The target is an ANR family transcriptional regulator from Photorhabdus.

Target sequence: MNITHFNFSQRAIQSEKDEKYEIAAILWKKVAEHAKHQVNREWAECRAELNSNRHTLHKRYEELKARTSQRRKEERENRKLATALKTHIDKEEASV

Starting binder sequence: MTKKEELLEKIDILISGVKSSDILKESSKKEFIRKLKTLKNYVEKTDIDTAIENGDEKTEIIILLVTLIALKIKVEEKENLN

A model of the two together, with the target as the first chain:
């Protein structure tokens, strides 16, 4: 193990703690590139894949939350429009 | 095989592997099995094949969660062998 491998490992661990999973995945790939032994290389590669999957999952979940929030906002706006149209129609009928 | 059957089989293989593991910690086994059984319940009650055809985002997230748990199991096993 060399100083470069150790430094990437420490930064990768910190990135995981900070929930920066895309950065952590990149750093774990760097750890794998500098691993002397196959066991350590395979472990680092698996750790990189885990962080990449967590990044994708987090991204998809945030997209779902945003779409759900936007749909609910649009539903409220549609109800307001429907109410305004009803009021307008009622006014037209009363003027006759 | 339907995509629902494939997903359920994958979950069952993971549960069986966790239960038979000599490498995983008992607390980890309990947590992994609980999560996998929760996901299995959801999959059993869902028309997975139709949901996938319709691009259902919730079903996509469930599939990603199964993959994430499989990766967490693999990482923990490699850590415990060191």
């Amino acid at each position: 193990m060399n100083i470069t491998h150790f430094n990437f490992s420490q930064r990768a661990i910190q990135s995981e703690k900070d929930e920066k999973y895309e950065i952590a995945a990149i750093l774990w790939k760097k750890v794998a590139e500098h691993a002397k032994h196959q066991v350590n290389r395979e472990w680092a590669e698996c750790r990189a894949e885990l962080n990449s999957n967590r990044h994708t999952l987090h991204k998809r979940y945030e997209e779902l939350k945003a779409r759900t929030s936007q749909r609910r906002k649009e539903e409220r706006e549609n109800r307001k429009l429907a109410t305004a149209l009803k009021t307008h129609i009622d006014k037209e009928e009363a003027s006759v | 095989m339907t995509k629902k059957e494939e997903l359920l089989e994958k979950i069952d293989i993971l549960i069986s592997g966790v239960k038979s593991s000599d490498i995983l910690k008992e607390s980890s086994k309990k947590e992994f099995i609980r999560k996998l059984k929760t996901l299995k319940n959801y999959v059993e009650k869902t028309d997975i094949d139709t949901a996938i055809e319709n691009g259902d985002e919730k079903t996509e997230i469930i599939i990603l969660l199964v993959t994430l748990i499989a990766l967490k199991i693999k990482v923990e096993e490699k850590e415990n062998l060191n």

All structures and binding changes described here are computed predictions, not experimental observations.

## Variant 1: E60H

Compared with the starting design, our first baseline, E60H gives far weaker predicted binding. The binder's E60, on helix 4, forms a salt bridge with target R60, whereas the variant cannot be placed reliably on the target. Histidine is mostly uncharged and has a rigid ring, so it is probably a poor partner for that arginine. The baseline stays.

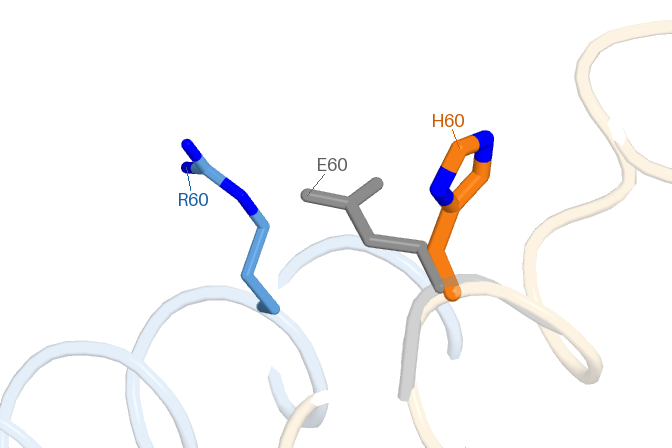
E60H near target R60, overlaid on the baseline pose, with the old side chain in gray, the new one in orange and the target in blue. Only one of the repeated predictions is pictured each time, with dashes for its possible hydrogen bonds; the description keeps to bonds found in a majority of the models.

## Variant 2: L64E

The binder is modified through L64E, and its predicted affinity falls sharply. In the baseline, this helix 4 leucine rests against target T56, L57 and R60; with glutamate, no dependable binding arrangement emerges. A nearby arginine can make an acid look attractive, but burying a charge beside target L57 likely costs more than any pairing returns. Leucine stays.

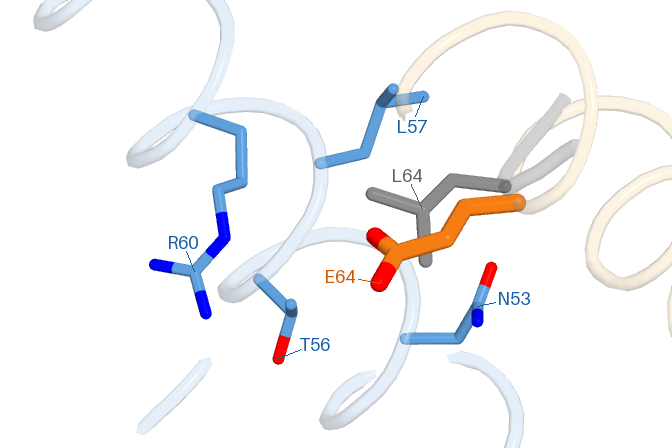
L64E, overlaid on the baseline pose, with target N53, T56, L57 and R60.

## Variant 3: E79V

The E79V change seems to hurt predicted binding badly and is dropped. Near the end of helix 4, binder E79 lies against target W43 and makes a salt bridge with target R47. The variant's placement is uncertain, but a short, branched valine plausibly lacks both the reach and the polarity this site favors.

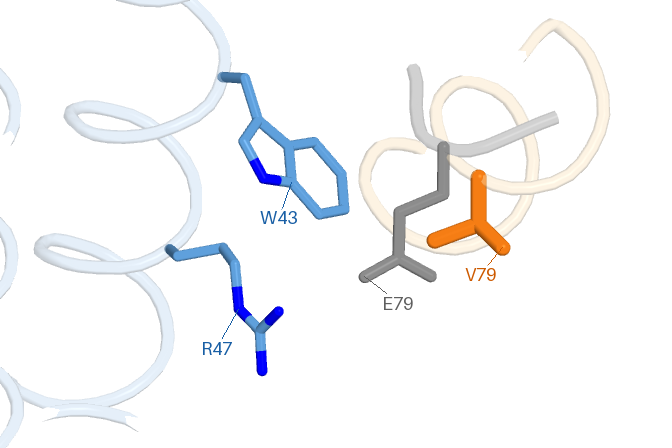
E79V beside target W43 and R47.

## Variant 4: I61A, L64E and K78I

When it comes to I61A, L64E and K78I together, modelled binding gets much worse. In the baseline, binder I61 meets target R60, Y61 and L64, while binder K78 pairs with target E42 and leans on target W43. The variant has no trustworthy contacts to compare. L64E is already very damaging alone, so we learn little about its companions, and none is kept.

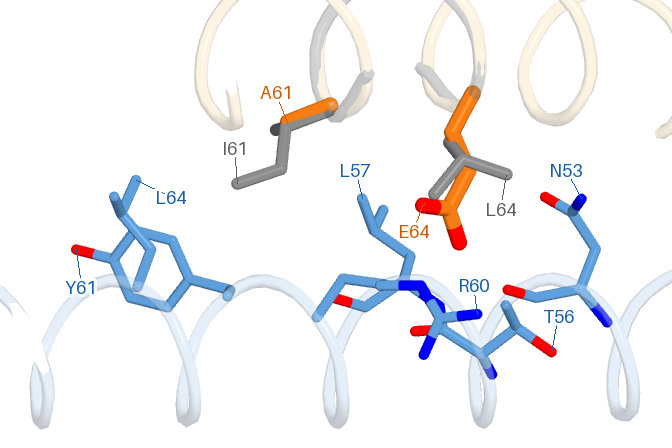
L64E and I61A, overlaid on the baseline pose, with target residues including L57, R60, Y61 and L64.

## Variant 5: E57D, T67I and L68V

Should the binder carry E57D, T67I and L68V, its affinity is expected to rise greatly. All three lie on helix 4. Binder D57 keeps the salt bridge to target R67, though it gives up glutamate's packing against target L64 and R67. Binder I67 settles against target N53, which threonine only grazed. Binder V68 retains leucine's contact with target N53 and R54 but no longer reaches L50.

The added nonpolar surface at position 67 may help, or the shorter side chains may let the helix seat more comfortably. No change is tested alone, so the credit belongs to the set, which becomes the new baseline.

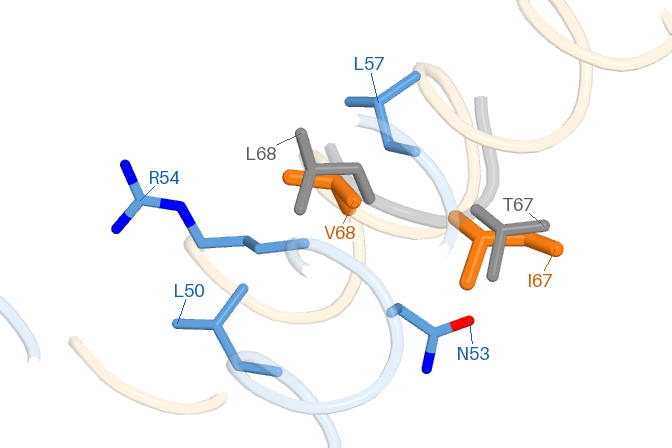
L68V and T67I with target L50, N53, R54 and L57.

## Variant 6: V68Y, L71F and E79D

With V68Y, L71F and E79D, the complex is predicted to form much less readily. In the baseline, binder V68 and L71 fit around target N53, with L71 also meeting target E49 and L50. Binder E79 hydrogen-bonds to target W43 and pairs with target R47. Aromatic rings could crowd the interface, and aspartate could fall short of its partners, but the variant's geometry is unresolved and the causes cannot be separated. All three are discarded.

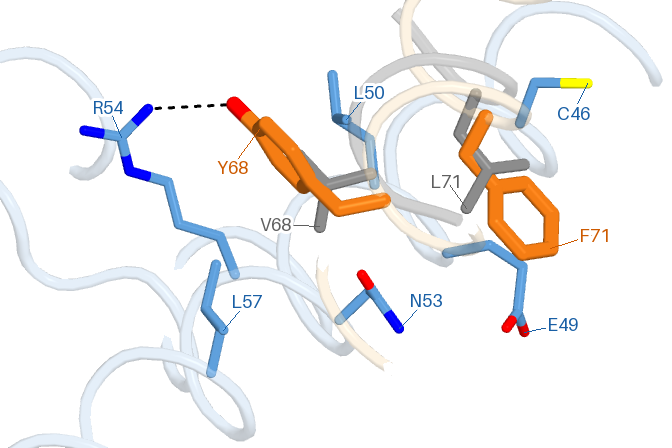
L71F and V68Y with target C46, E49, L50, N53, R54 and L57.

## Variant 7: K72I

Against the baseline, K72I is computed to bind far more weakly. Binder K72, on helix 4, touches target L50 while sitting close to the like charge of target R54. Isoleucine might seem to relieve that repulsion and suit the leucine, yet no convincing complex results. The contacts do not explain this; perhaps the position needs a flexible side chain with a polar tip. The baseline is unchanged.

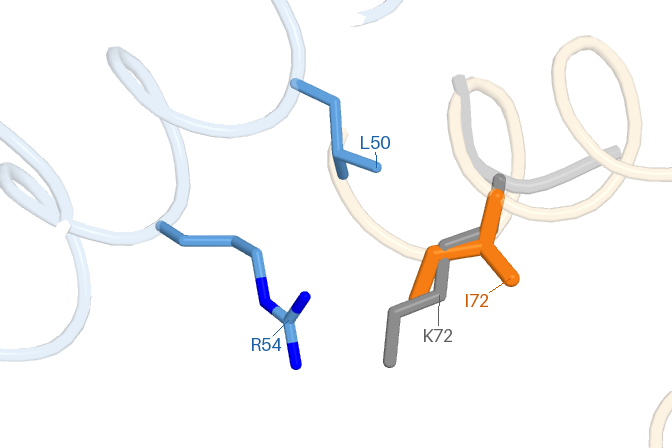
K72I beside target L50 and R54.

## Variant 8: L65K

L65K modifies the binder, and its predicted affinity holds roughly steady. At this helix 4 position, leucine and lysine both lie against target L57. Lysine's hydrocarbon stem can probably stand in for leucine while its charged tip stays in water. With no clear gain, the baseline keeps L65.

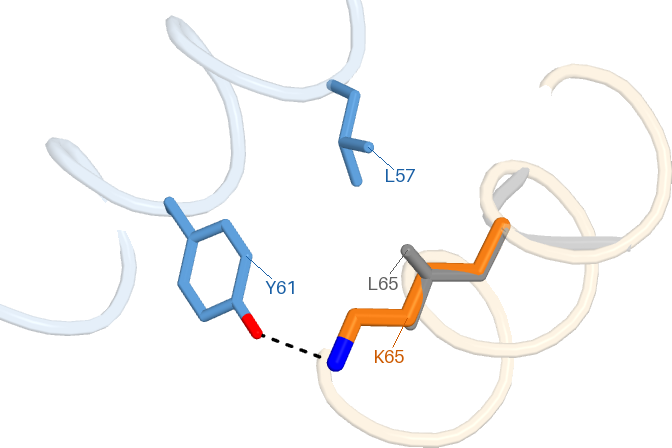
L65K beside target L57 and Y61.

## Variant 9: E60A

The E60A change seems to hurt in the prediction. Binder E60 both lies along target R60 and forms a salt bridge with it, whereas alanine hardly reaches it. The penalty is milder than that of E60H, though the baselines differ. Both results suggest that the acid's pairing with this arginine matters, and E60 is retained.

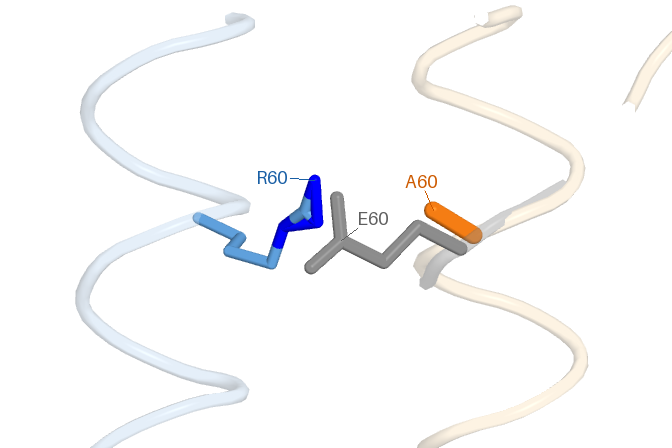
E60A beside target R60.

## Variant 10: V75D

As for V75D, predicted binding gets far worse, and the change is set aside. Binder V75, on helix 4, nestles among target C46, R47 and L50, while the aspartate variant finds no well-defined placement. As with L64E, a neighboring arginine apparently cannot make up for stripping water from an acid in a largely nonpolar spot.

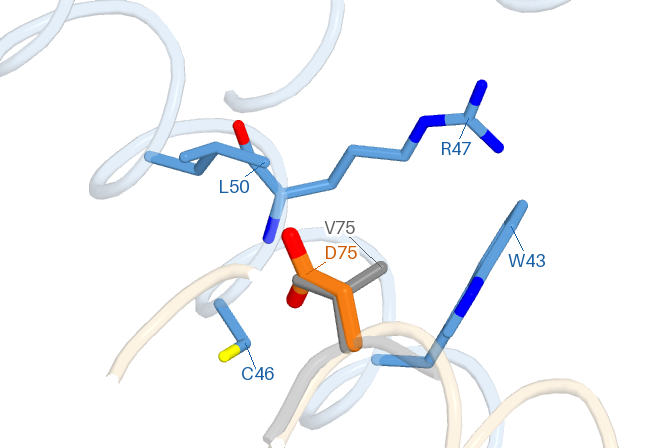
V75D, overlaid on the baseline pose, with target W43, C46, R47 and L50.

## Variant 11: L71R

If the binder carries L71R, its affinity is expected to fall steeply. Binder L71 sits mid-interface against target E49, L50 and N53. Arginine could in principle pair with target E49, but no reliable structure supports that. More likely, it is too long and too polar for the space that leucine fills, and L71 stays.

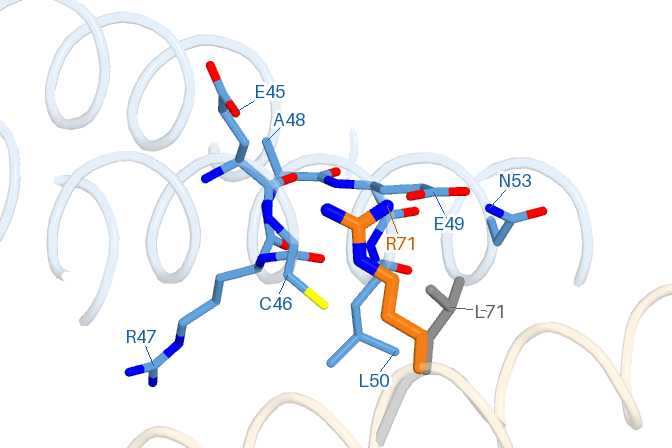
L71R, overlaid on the baseline pose, with target residues including C46, E49, L50 and N53.

## Variant 12: R34K

After R34K, the modelled complex forms about as readily as before. Binder position 34 is on helix 2, and neither side chain makes lasting contact with the target. A swap that preserves charge away from the interface has little obvious means of affecting binding, and it is not carried forward.

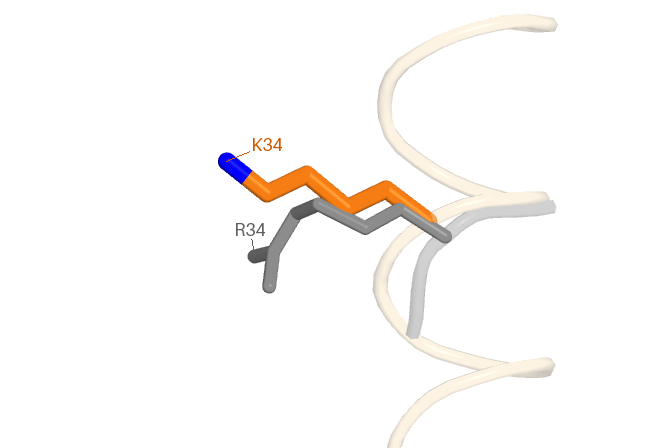
R34K, with no target residue near enough to be drawn.

## Variant 13: E60D, K72E and K74F

Relative to the baseline, E60D, K72E and K74F together give much weaker predicted binding. Beforehand, binder E60 pairs with target R60, binder K72 meets target L50, and binder K74 rests on target C46. Afterward, the contacts are too uncertain to read. Shortening the acid at 60 or adding a ring at 74 could disturb the fit, but a joint result cannot tell us how each change behaves alone. The set is dropped.

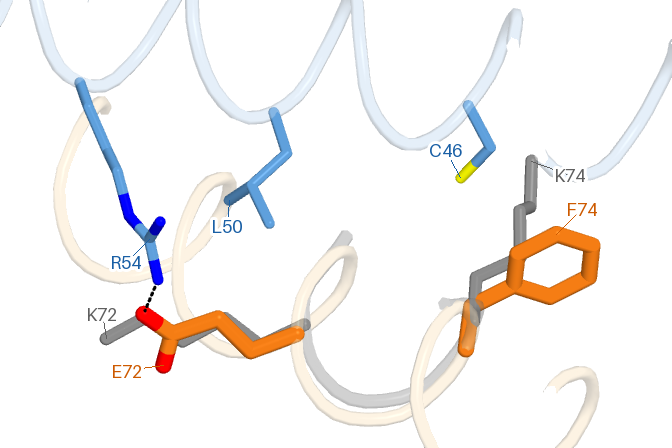
K72E and K74F with target C46, L50 and R54.

## Variant 14: D57Y, L71H and N82V

The binder takes on D57Y, L71H and N82V, and its computed affinity drops a long way. Tyrosine removes the charge that binder D57 offers target R67, and histidine puts a polar ring where leucine meets target L50. Binder N82, in the terminal loop, only brushes target V39, N40 and W43. That makes the first two changes likelier culprits, although none is isolated and the variant has no clear bound position. The baseline stands.

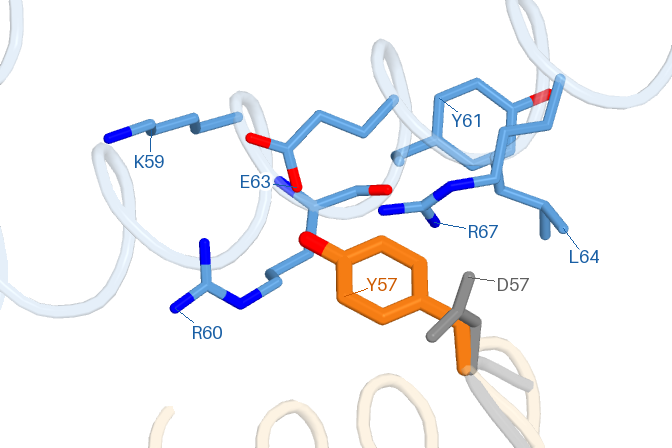
D57Y, overlaid on the baseline pose, with target residues including R60, E63, L64 and R67.

## Variant 15: E79Q

The E79Q change seems to do next to nothing to predicted binding. Binder Q79 still lies against target W43, but loses glutamate's hydrogen bond to it and the salt bridge to target R47. This sharpens our reading of E79V: charge appears dispensable here, while length and polarity, which glutamine preserves, probably count for more. The baseline keeps E79.

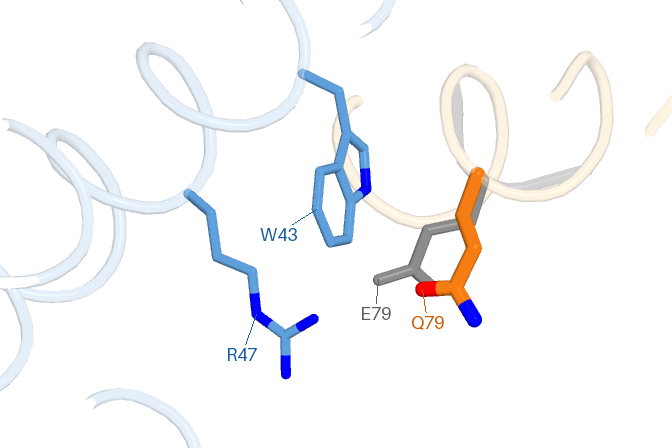
E79Q beside target W43 and R47.

## Variant 16: K72E

When it comes to K72E alone, modelled binding gets better. Binder E72 maintains the contact with target L50 and now lies against target R54, forming a salt bridge where like charges previously sat close together. Elsewhere, binder L65 loosens from target L57, and binder K78 loses its salt bridge to target E42.

Turning repulsion into attraction apparently outweighs those losses, and it is something isoleucine could not offer. The result also suggests that variant 13 suffers from its other changes, or from the combination. K72E joins the baseline.

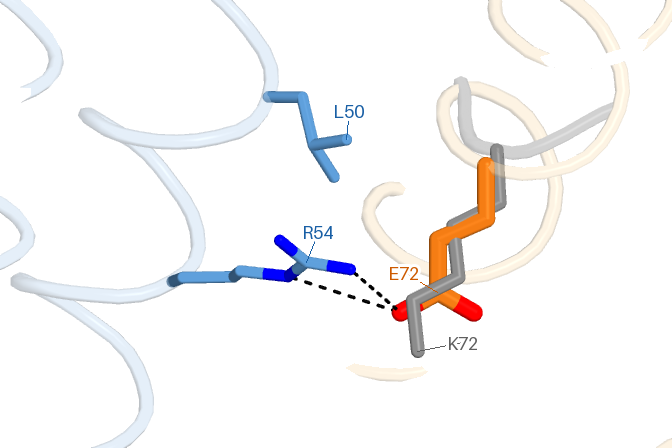
K72E beside target L50 and R54.

## Variant 17: I61K, L64D and L65D

Should the binder carry I61K, L64D and L65D, its predicted affinity will fall dramatically. In the baseline, binder I61 contacts target R60 and L64, binder L64 covers target T56, L57 and R60, and binder L65 just skims target L57. Charging this whole patch leaves no credible bound arrangement. L64D is a natural suspect given L64E, but its share is unknown, and all three changes are rejected.

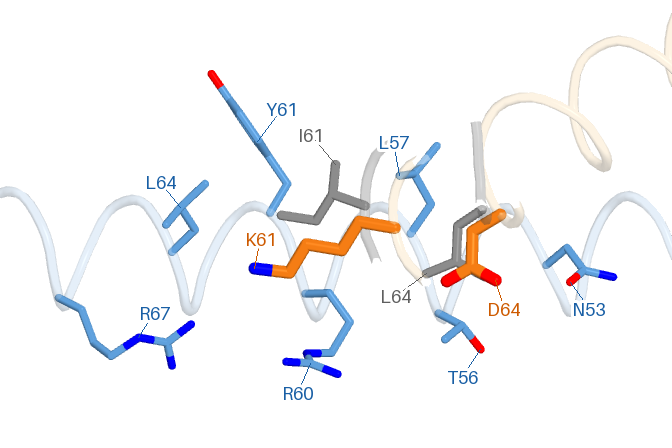
L64D and I61K, overlaid on the baseline pose, with target residues including T56, L57, R60, Y61 and L64.

## The resulting design

The best design carries E57D, T67I, L68V and K72E. It is predicted to bind far better than the start, and its interface is modelled with confidence.

Final binder sequence: MTKKEELLEKIDILISGVKSSDILKESSKKEFIRKLKTLKNYVEKTDIDTAIENGDDKTEIIILLVIVIALEIKVEEKENLN

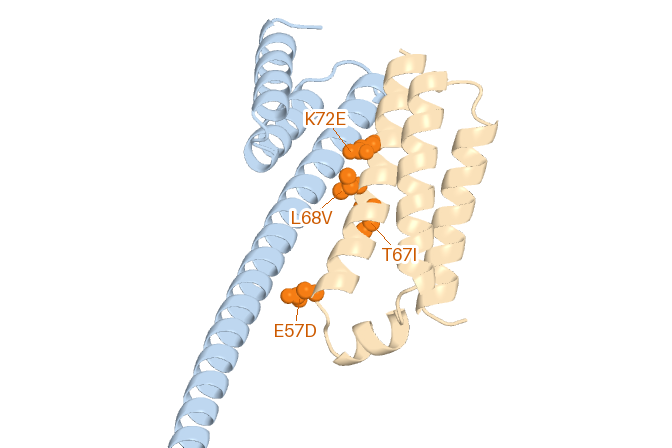
The whole final complex, with the target in pale blue, the binder in pale orange and the side chains that differ from the start as orange spheres.

The predictions favor a binder that lays a nonpolar stripe of helix 4 along the target's helical surface. Binder L64, L71 and V75 appear central, covering the stretch from target C46 to R60, and each charged replacement tried singly there is very costly. Binder I61 extends the stripe, and K74 and K78 add packing near target C46 and W43. Binder I67 and V68, beside target N53, are favored as a set with D57.

Around that stripe, the predictions favor acids facing the target's arginines. The evidence is clearest for binder E60 with target R60 and binder E72 with target R54, while binder D57 pairs with target R67. Binder position 79 seems to need a long polar side chain against target W43, either glutamate or glutamine. Binder positions 34 and 65 tolerate lysine.

The predictions argue against putting charge into the center of the stripe, even with an opposite charge nearby, against removing the acid at binder position 60, and against branched nonpolar side chains at 72 or 79. Aromatic rings at 57, 68, 71 and 74 also deserve caution, although they appear only alongside other changes.